# Pairing a minibinder with a strand of butyrophilin-like protein 9

An exposed protein strand offers backbone hydrogen bonds that water already satisfies. A binder must replace that water with a strand of its own while fitting its side chains among the polar and oily groups nearby. Here the strand belongs to the Ig-like V-type domain of mouse butyrophilin-like protein 9.

Target sequence: GSGSDPHISLQGFSGEGIQLQCSSSGWYPKPKVQWRGHQGQCLSPESEAITQNAQGLFSLETSVIVRGGAHSNVSCIIQNPLLPQKKEFV

Starting minibinder, 70 residues: NNEENKDEEPGSPIAIAVLLRLPDGRYFQFAFESNTEPSQERIERIGKRRARQMGFSPEDVLNAIRSIFQ

Computed backbone of the complex, before any changes:
């Protein structure tokens, strides 16, 4: 099932940008995570850590660096990878 | 599986957090879950509701969400 609602937090500043971290816990099985930015563009994570607790539930922390200002609108998307992903039908 | 939008998918839970930078310089964040990929309209509706609840401008939030999808 899905874990906690994901939360994006400011981790700090990295040169010319802002480091944002997305975190969530309580997932089973191991989730996939994706960052999206302006116009839905996929963003490459700066880091990604997935850990598992004694009950077998997964937690994730992933980060990106974005430039501040008007183009810092982002989303963090987490989903169960063992279920079929929805696709647009043609 | 031809009937998108007409049937509830037996689903992948999708959890989404959205972080927006608003024109007044404040950041606004909301999160929700969906069994299917959420439409832009649904994201907008949720965001506007959360903005009103938290004292942010629903119009600024709506415009910021639309900028993600344009």
């Amino acid at each position: 099932g899905s874990g906690s609602d994901p939360h994006i937090s400011l981790q700090g500043f990295s040169g010319e940008g802002i480091q944002l971290q997305c975190s969530s816990s309580g997932w089973y099985p191991k989730p996939k995570v994706q960052w999206r930015g302006h116009q839905g563009q996929c963003l490459s994570p700066e880091s990604e850590a997935i850990t598992q607790n004694a009950q077998g539930l997964f937690s994730l922390e992933t980060s990106v660096i974005v430039r501040g200002g008007a183009h810092s609108n982002v989303s963090c998307i987490i989903q169960n990878p063992l279920l079929p992903q929805k696709k647009e039908f043609v | 599986n031809n009937e998108e939008n007409k049937d509830e998918e037996p689903g992948s839970p999708i959890a989404i957090a959205v972080l927006l930078r608003l024109p007044d310089g404040r950041y606004f964040q909301f999160a929700f879950e969906s069994n299917t990929e959420p439409s832009q309209e649904r994201i907008e509706r949720i965001g506007k509701r959360r903005a009103r609840q938290m004292g942010f401008s629903p119009e600024d939030v709506l415009n910021a969400i639309r900028s993600i999808f344009q």

The structures are models, and every effect on binding is a computed judgment of the predicted interface, not a measurement.

The binder's first strand pairs its backbone at A15, A17 and L19 with target I78, C76 and V74. Each variant is made from the running best, initially this design, and compared with it.

## A64Y

Binder A64, in the second helix, just grazes target N73. What does a tyrosine do here?

Computed binding goes down sharply, and the mutation is dropped. The model finds no reliable placement for the binder, perhaps because the ring cannot fit where a methyl group sat.

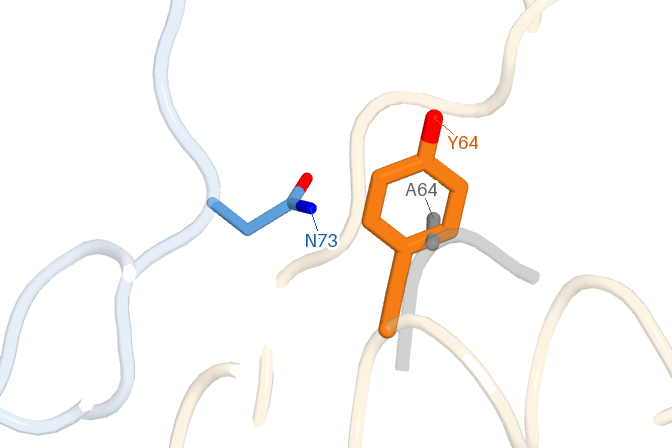
A64Y beside target N73, with the old side chain gray, the new one orange and target residues blue. Here and below, any dashes link polar atoms that lie close in one sampled model; a bond that most other predictions lack is treated as absent in the text.

## E33R

Binder E33, on the second strand, hydrogen-bonds to target S2 and lies near the acidic target D5. What follows from reversing its charge?

Predicted binding is stronger, and E33R joins the running best. The arginine forms a salt bridge with target D5 and hydrogen-bonds to the backbone of target S2, G3 and S4. Turning repulsion into attraction probably explains the gain.

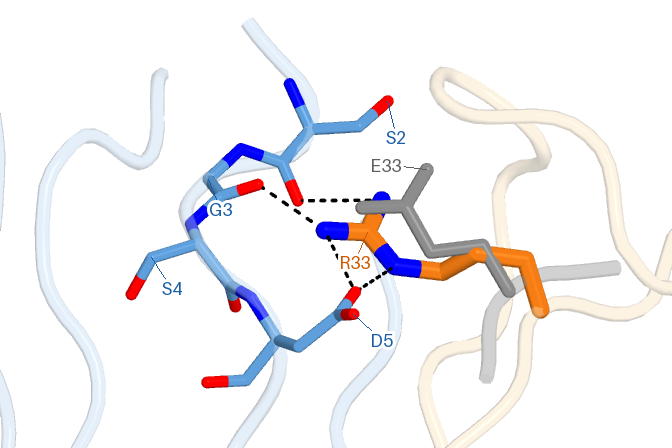
E33R with target S2, G3, S4 and D5.

## I68M

Binder I68, in the second helix, rests against target N73 and shares a backbone hydrogen bond with target Q39. How does methionine compare?

It comes out ahead in the prediction and is carried forward. M68 keeps those contacts and adds target V74, although binder S67 loses its bond to target N73. The longer, unbranched chain seems to reach more nonpolar surface.

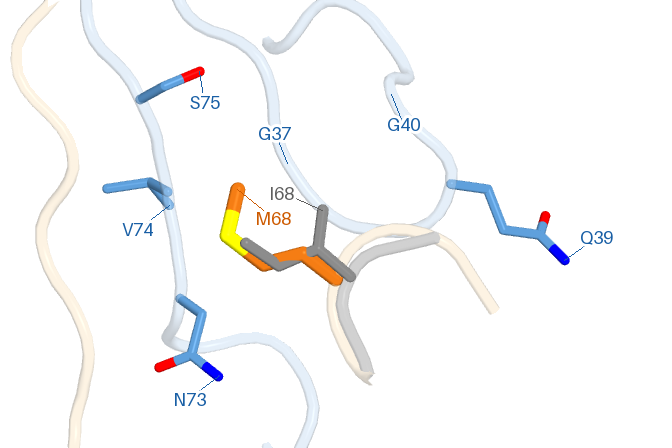
I68M among target residues including Q39, N73 and V74.

## V18M and F69V

Binder V18, on the first strand, brushes target I8, V74 and S75, while F69 in the second helix has no lasting contact. What happens when the first grows and the second shrinks?

The pair is predicted to be tolerated, and the running best stays. M18 brushes the same residues and V69 only skims target Q39, so little new surface appears to be buried.

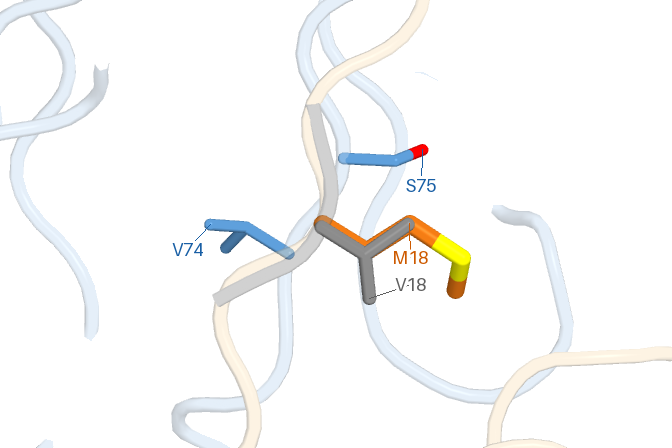
V18M with target V74 and S75.

## N35K

Binder N35 lies in a loop with no regular partner on the target. Does a positive charge matter here?

Computed binding is about the same, and the mutation is not kept. The lysine finds no partner either, which likely explains the indifference.

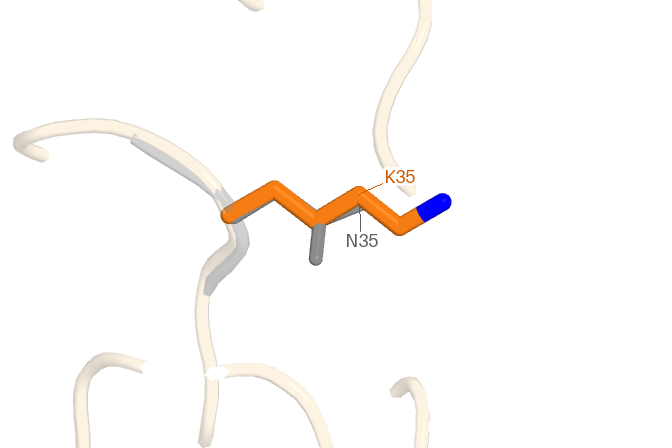
N35K, with no target residue near enough to draw.

## I14W and M68N

Binder I14, on the first strand, leans on target Q79, while M68 engages target Q39, N73 and V74. How do a large ring and a short amide fare in their places?

Predicted binding is weaker, and neither is kept. W14 adds contact with target I77, but N68 lets go of the target. That loss may outweigh the added packing, though the effects are not separated.

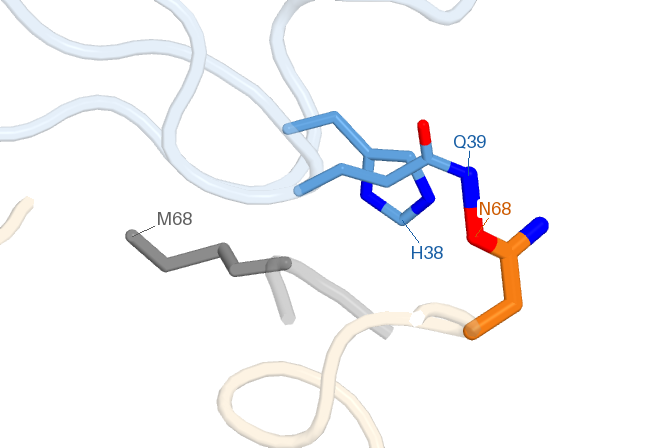
M68N near target H38 and Q39, with the old binder laid onto the new pose.

## A15Q and F69V

Besides pairing with target I78, binder A15 tucks its methyl against target P6 and W27. Binder F69 has no settled contact. What do glutamine and valine bring?

The variant comes out far behind in the prediction and is dropped, even though Q15 adds hydrogen bonds to the backbone of target G3 and D5. Since F69V is tolerated alongside V18M, the likelier cause is a large polar group crowding a snug nonpolar site.

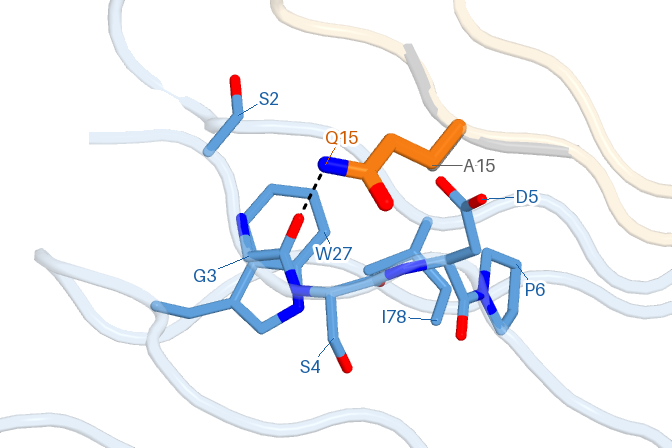
A15Q with target residues including G3, D5, P6, W27 and I78.

## Q70N

The binder's terminal Q70 hydrogen-bonds through its backbone to target Q39. Does shortening its side chain change anything?

Predicted binding holds level, so Q70 stays. Asparagine makes the same bond, as expected of a contact made by the backbone.

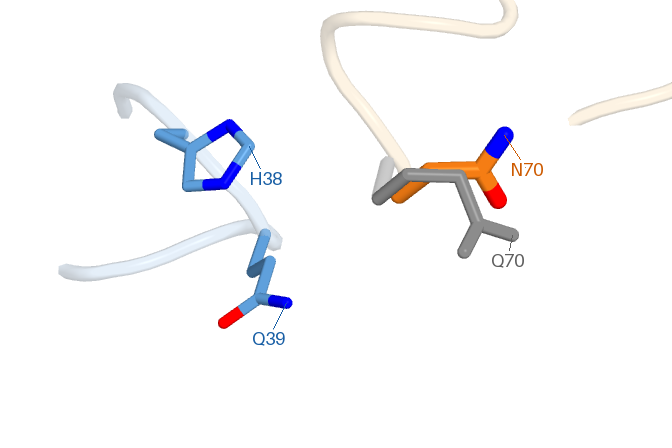
Q70N with target H38 and Q39.

## L20E and A31H

Binder L20, on the first strand, lies against target N73, and A31, on the second, against target D5. What if both become polar?

The pair is predicted to be severely damaging and is discarded. E20 still meets target N73 and H31 bonds to the backbone of target P6, but the binder shifts, and M68 loses target Q39 and N73. Either the new charge or the added bulk could drive the shift.

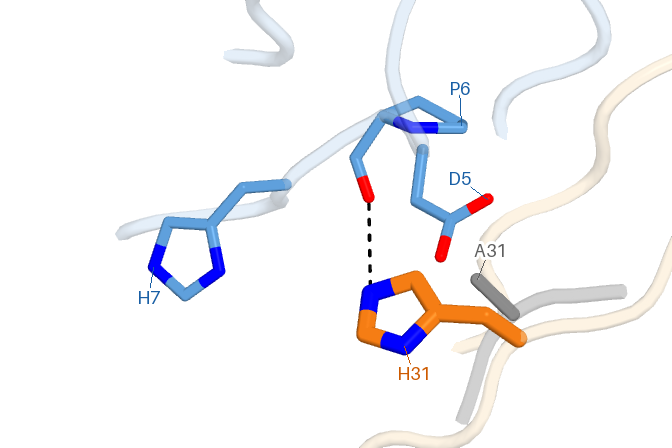
A31H with target D5, P6 and H7.

## Y27F

Binder Y27, on the second strand, only just reaches target I18. What comes of removing its hydroxyl?

Computed binding hardly moves, and the tyrosine stays. F27 makes glancing contact with target L10 and I18, suggesting a peripheral site where the hydroxyl contributes little.

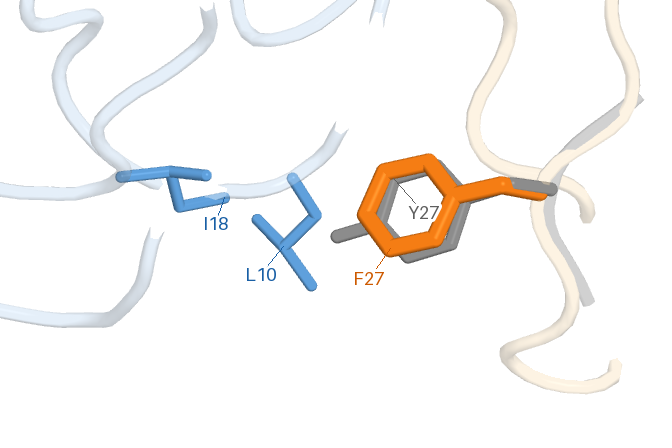
Y27F with target L10 and I18.

## P10A and A17L

Binder P10 sits in a loop without stable target contact, while A17 pairs with target C76 and nestles against target P6 and I8. How do alanine and leucine serve there?

Predicted binding is much weaker, and both are dropped. A10 remains unengaged, while L17 keeps the old contacts and adds target H7. The contacts alone do not explain the fall. Leucine may crowd the paired strands, though losing proline could also loosen the loop.

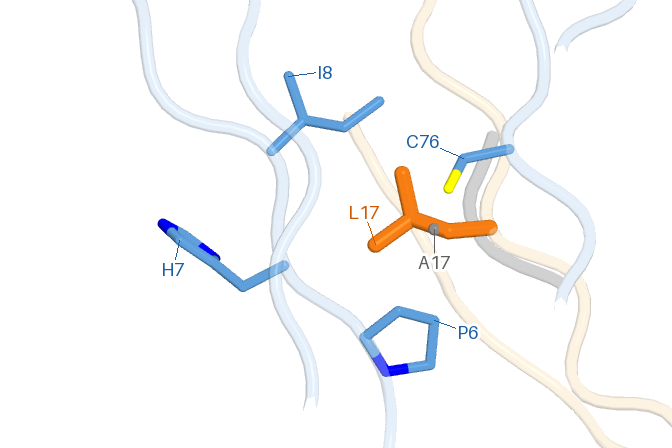
A17L with target P6, H7, I8 and C76.

## G11H

In the running best, the backbone of binder loop residue G11 hydrogen-bonds to target S2. What is the effect of giving it a side chain?

Histidine is predicted to be tolerated, but is not adopted. The bond gives way to a faint touch on target S2, which suggests that it is worth little.

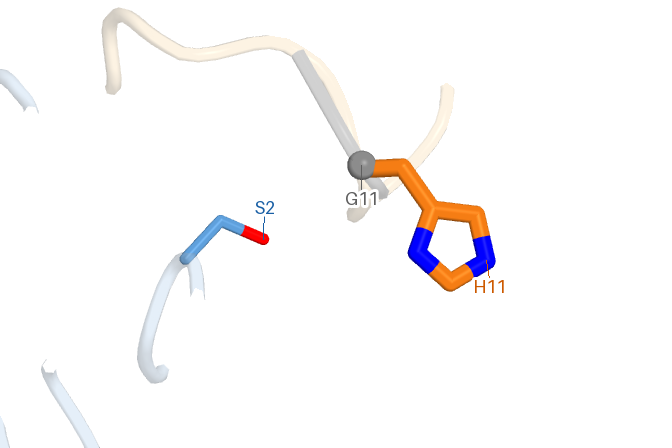
G11H beside target S2.

## A15I and Q70D

Binder A15 faces target P6 and W27, and Q70 bonds to target Q39. What results from a branched hydrocarbon at the first and an acid at the second?

Computed binding goes down, and neither is kept. I15 preserves alanine's contacts, and the D70 backbone bonds to target H38 as well as Q39. Crowding at position 15 would fit the glutamine variant too, but the new charge cannot be excluded.

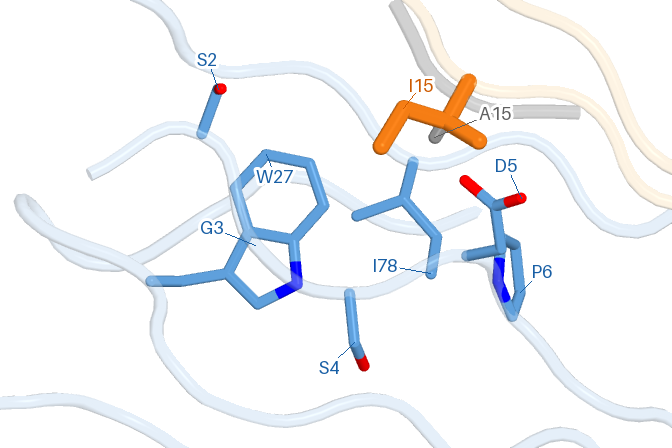
A15I with target residues including P6, W27 and I78.

## V18F and N35Y

Binder V18 lightly touches target I8, V74 and S75, and N35 has no consistent contact. What happens when both become aromatic?

The pair is predicted to be advantageous, and both enter the running best. F18 settles against target S75, Y35 grazes target P84, and binder M68 gains target G37. The phenylalanine's firmer contact is a plausible cause, but the gain belongs to the pair.

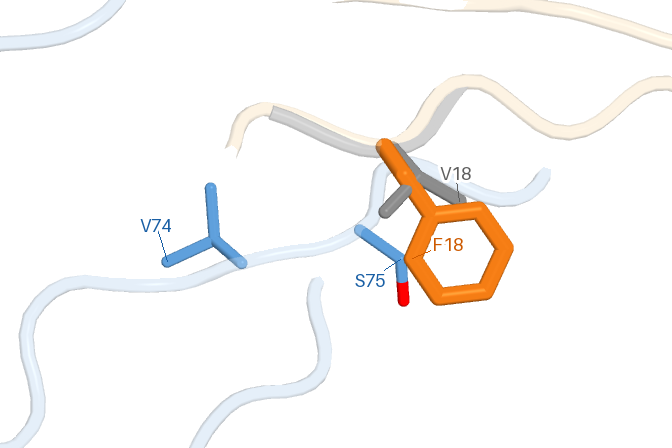
V18F with target V74 and S75.

## F18G

Binder F18 now covers target S75. What does removing the side chain do?

Computed binding goes down steeply, so F18 stays. Glycine has only faint contact with target I8, V74 and S75. Valine's contacts are similarly light, so beyond the lost packing, glycine's flexibility probably unsettles the pairing strand.

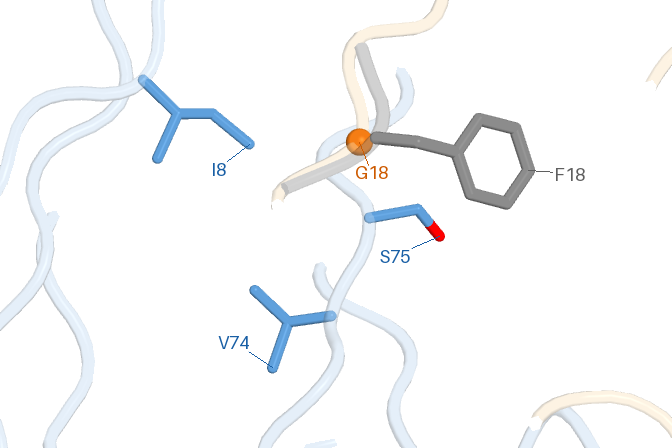
F18G with target I8, V74 and S75.

## E3Q and I16T

Binder E3 is a loop residue with no steady partner, while I16, on the first strand, presses against target I77. How do glutamine and threonine compare?

They come out behind in the prediction and are dropped. Q3 stays unengaged, T16 merely skims target P6, C76 and I77, and binder M68 loses its bond to target Q39. Reduced hydrophobic contact across the strands is the likeliest explanation, though I16T is not tested alone.

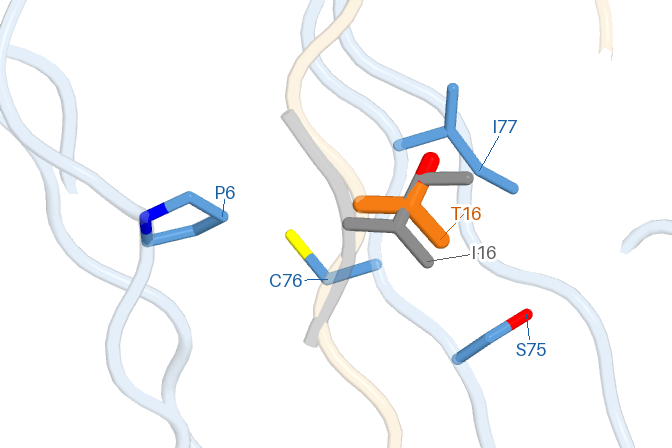
I16T with target P6, S75, C76 and I77.

## Y27W

Binder Y27 is only marginally in contact with target I18. What difference does a larger ring make?

Predicted binding is essentially unchanged, and Y27 stays. Tryptophan sits more firmly on target I18, while binder P13 loses contact with target L83, so the two changes may offset each other.

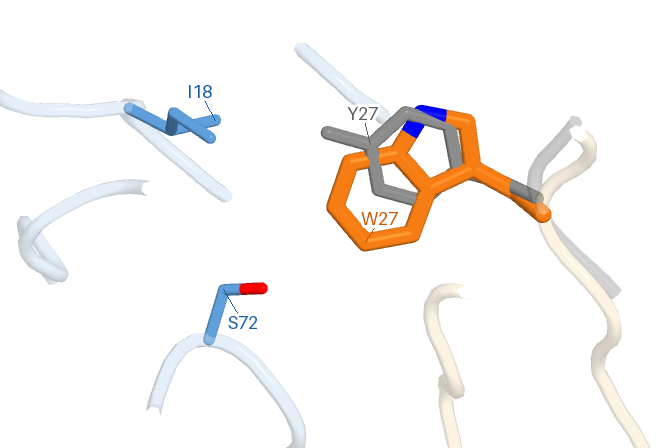
Binder Y27W with target I18 and S72.

## I14N and F18Q

Binder I14 and F18 lie on polar target residues, Q79 and S75 respectively. What if both become amides?

The variant comes out level in the prediction, leaving the running best in place. N14 keeps target Q79 and bonds to the backbone of target N80, while Q18 bonds to target S75 and the V74 backbone. These hydrogen bonds may compensate for lost packing.

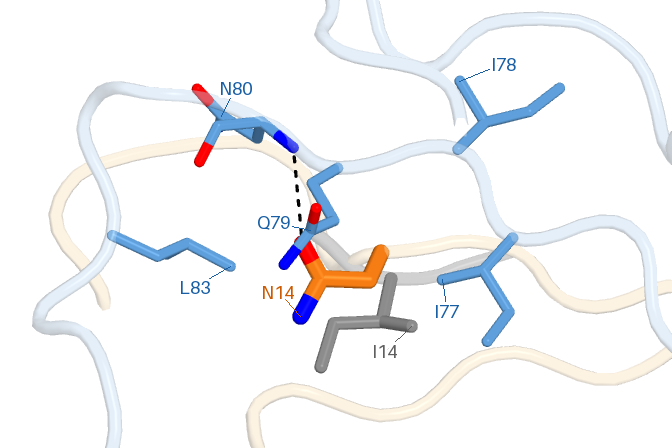
I14N with target I77, I78, Q79, N80 and L83.

## F18R and K48A

Binder F18 rests on target S75, and K48, in the first helix, has no persistent target contact. What follows from adding a charge at one and removing it at the other?

Predicted binding is weaker, and neither is kept. R18 still lies on target S75, but binder M68 loses target G37, Q39 and V74. Arginine may disturb that neighbouring patch, or K48A may affect the binder's fold.

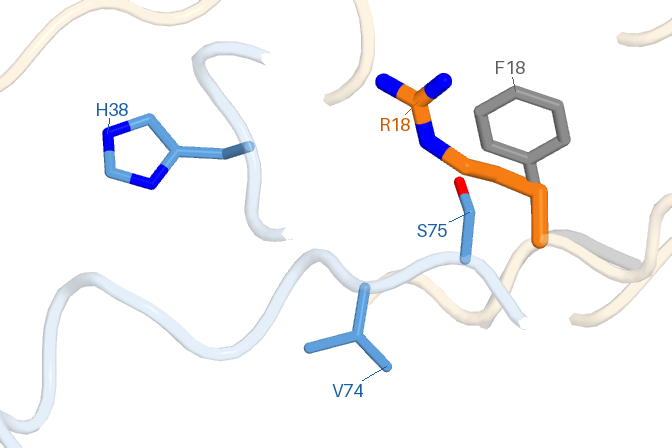
F18R with target H38, V74 and S75.

## The resulting design

The best design overall carries V18F, E33R, N35Y and I68M. Its predicted binding is much stronger than that of the start, and its interface is modelled with confidence.

Final sequence: NNEENKDEEPGSPIAIAFLLRLPDGRYFQFAFRSYTEPSQERIERIGKRRARQMGFSPEDVLNAIRSMFQ

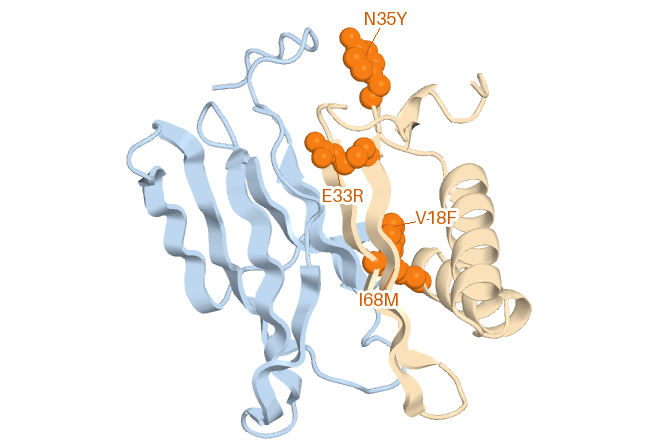
The final complex, with the target pale blue, the binder pale orange and side chains that differ from the start as orange spheres.

## What this target wants

The predictions favor a binder strand whose positions 15, 17 and 19 pair with target I78, C76 and V74. They lean toward alanine at 15 and 17, beside target P6, and a hydrophobic residue at 16 against target I77, although that evidence comes from paired mutations. Binder position 18 does well with phenylalanine on target S75, or with a hydrogen-bonding glutamine when accompanied by asparagine at 14.

Flanking the strand, the predictions favor arginine at binder 33, facing target D5, and methionine at 68, reaching target N73 and V74. The substitutions tried alone at binder 11, 27, 35 and 70 make little computed difference.

The predictions disfavor glycine at binder 18, an acid at 33, a bulky ring at 64, and L20E combined with A31H. Larger side chains at 15 and 17 also look best avoided, since variants carrying them fall behind in the prediction even when they add contacts.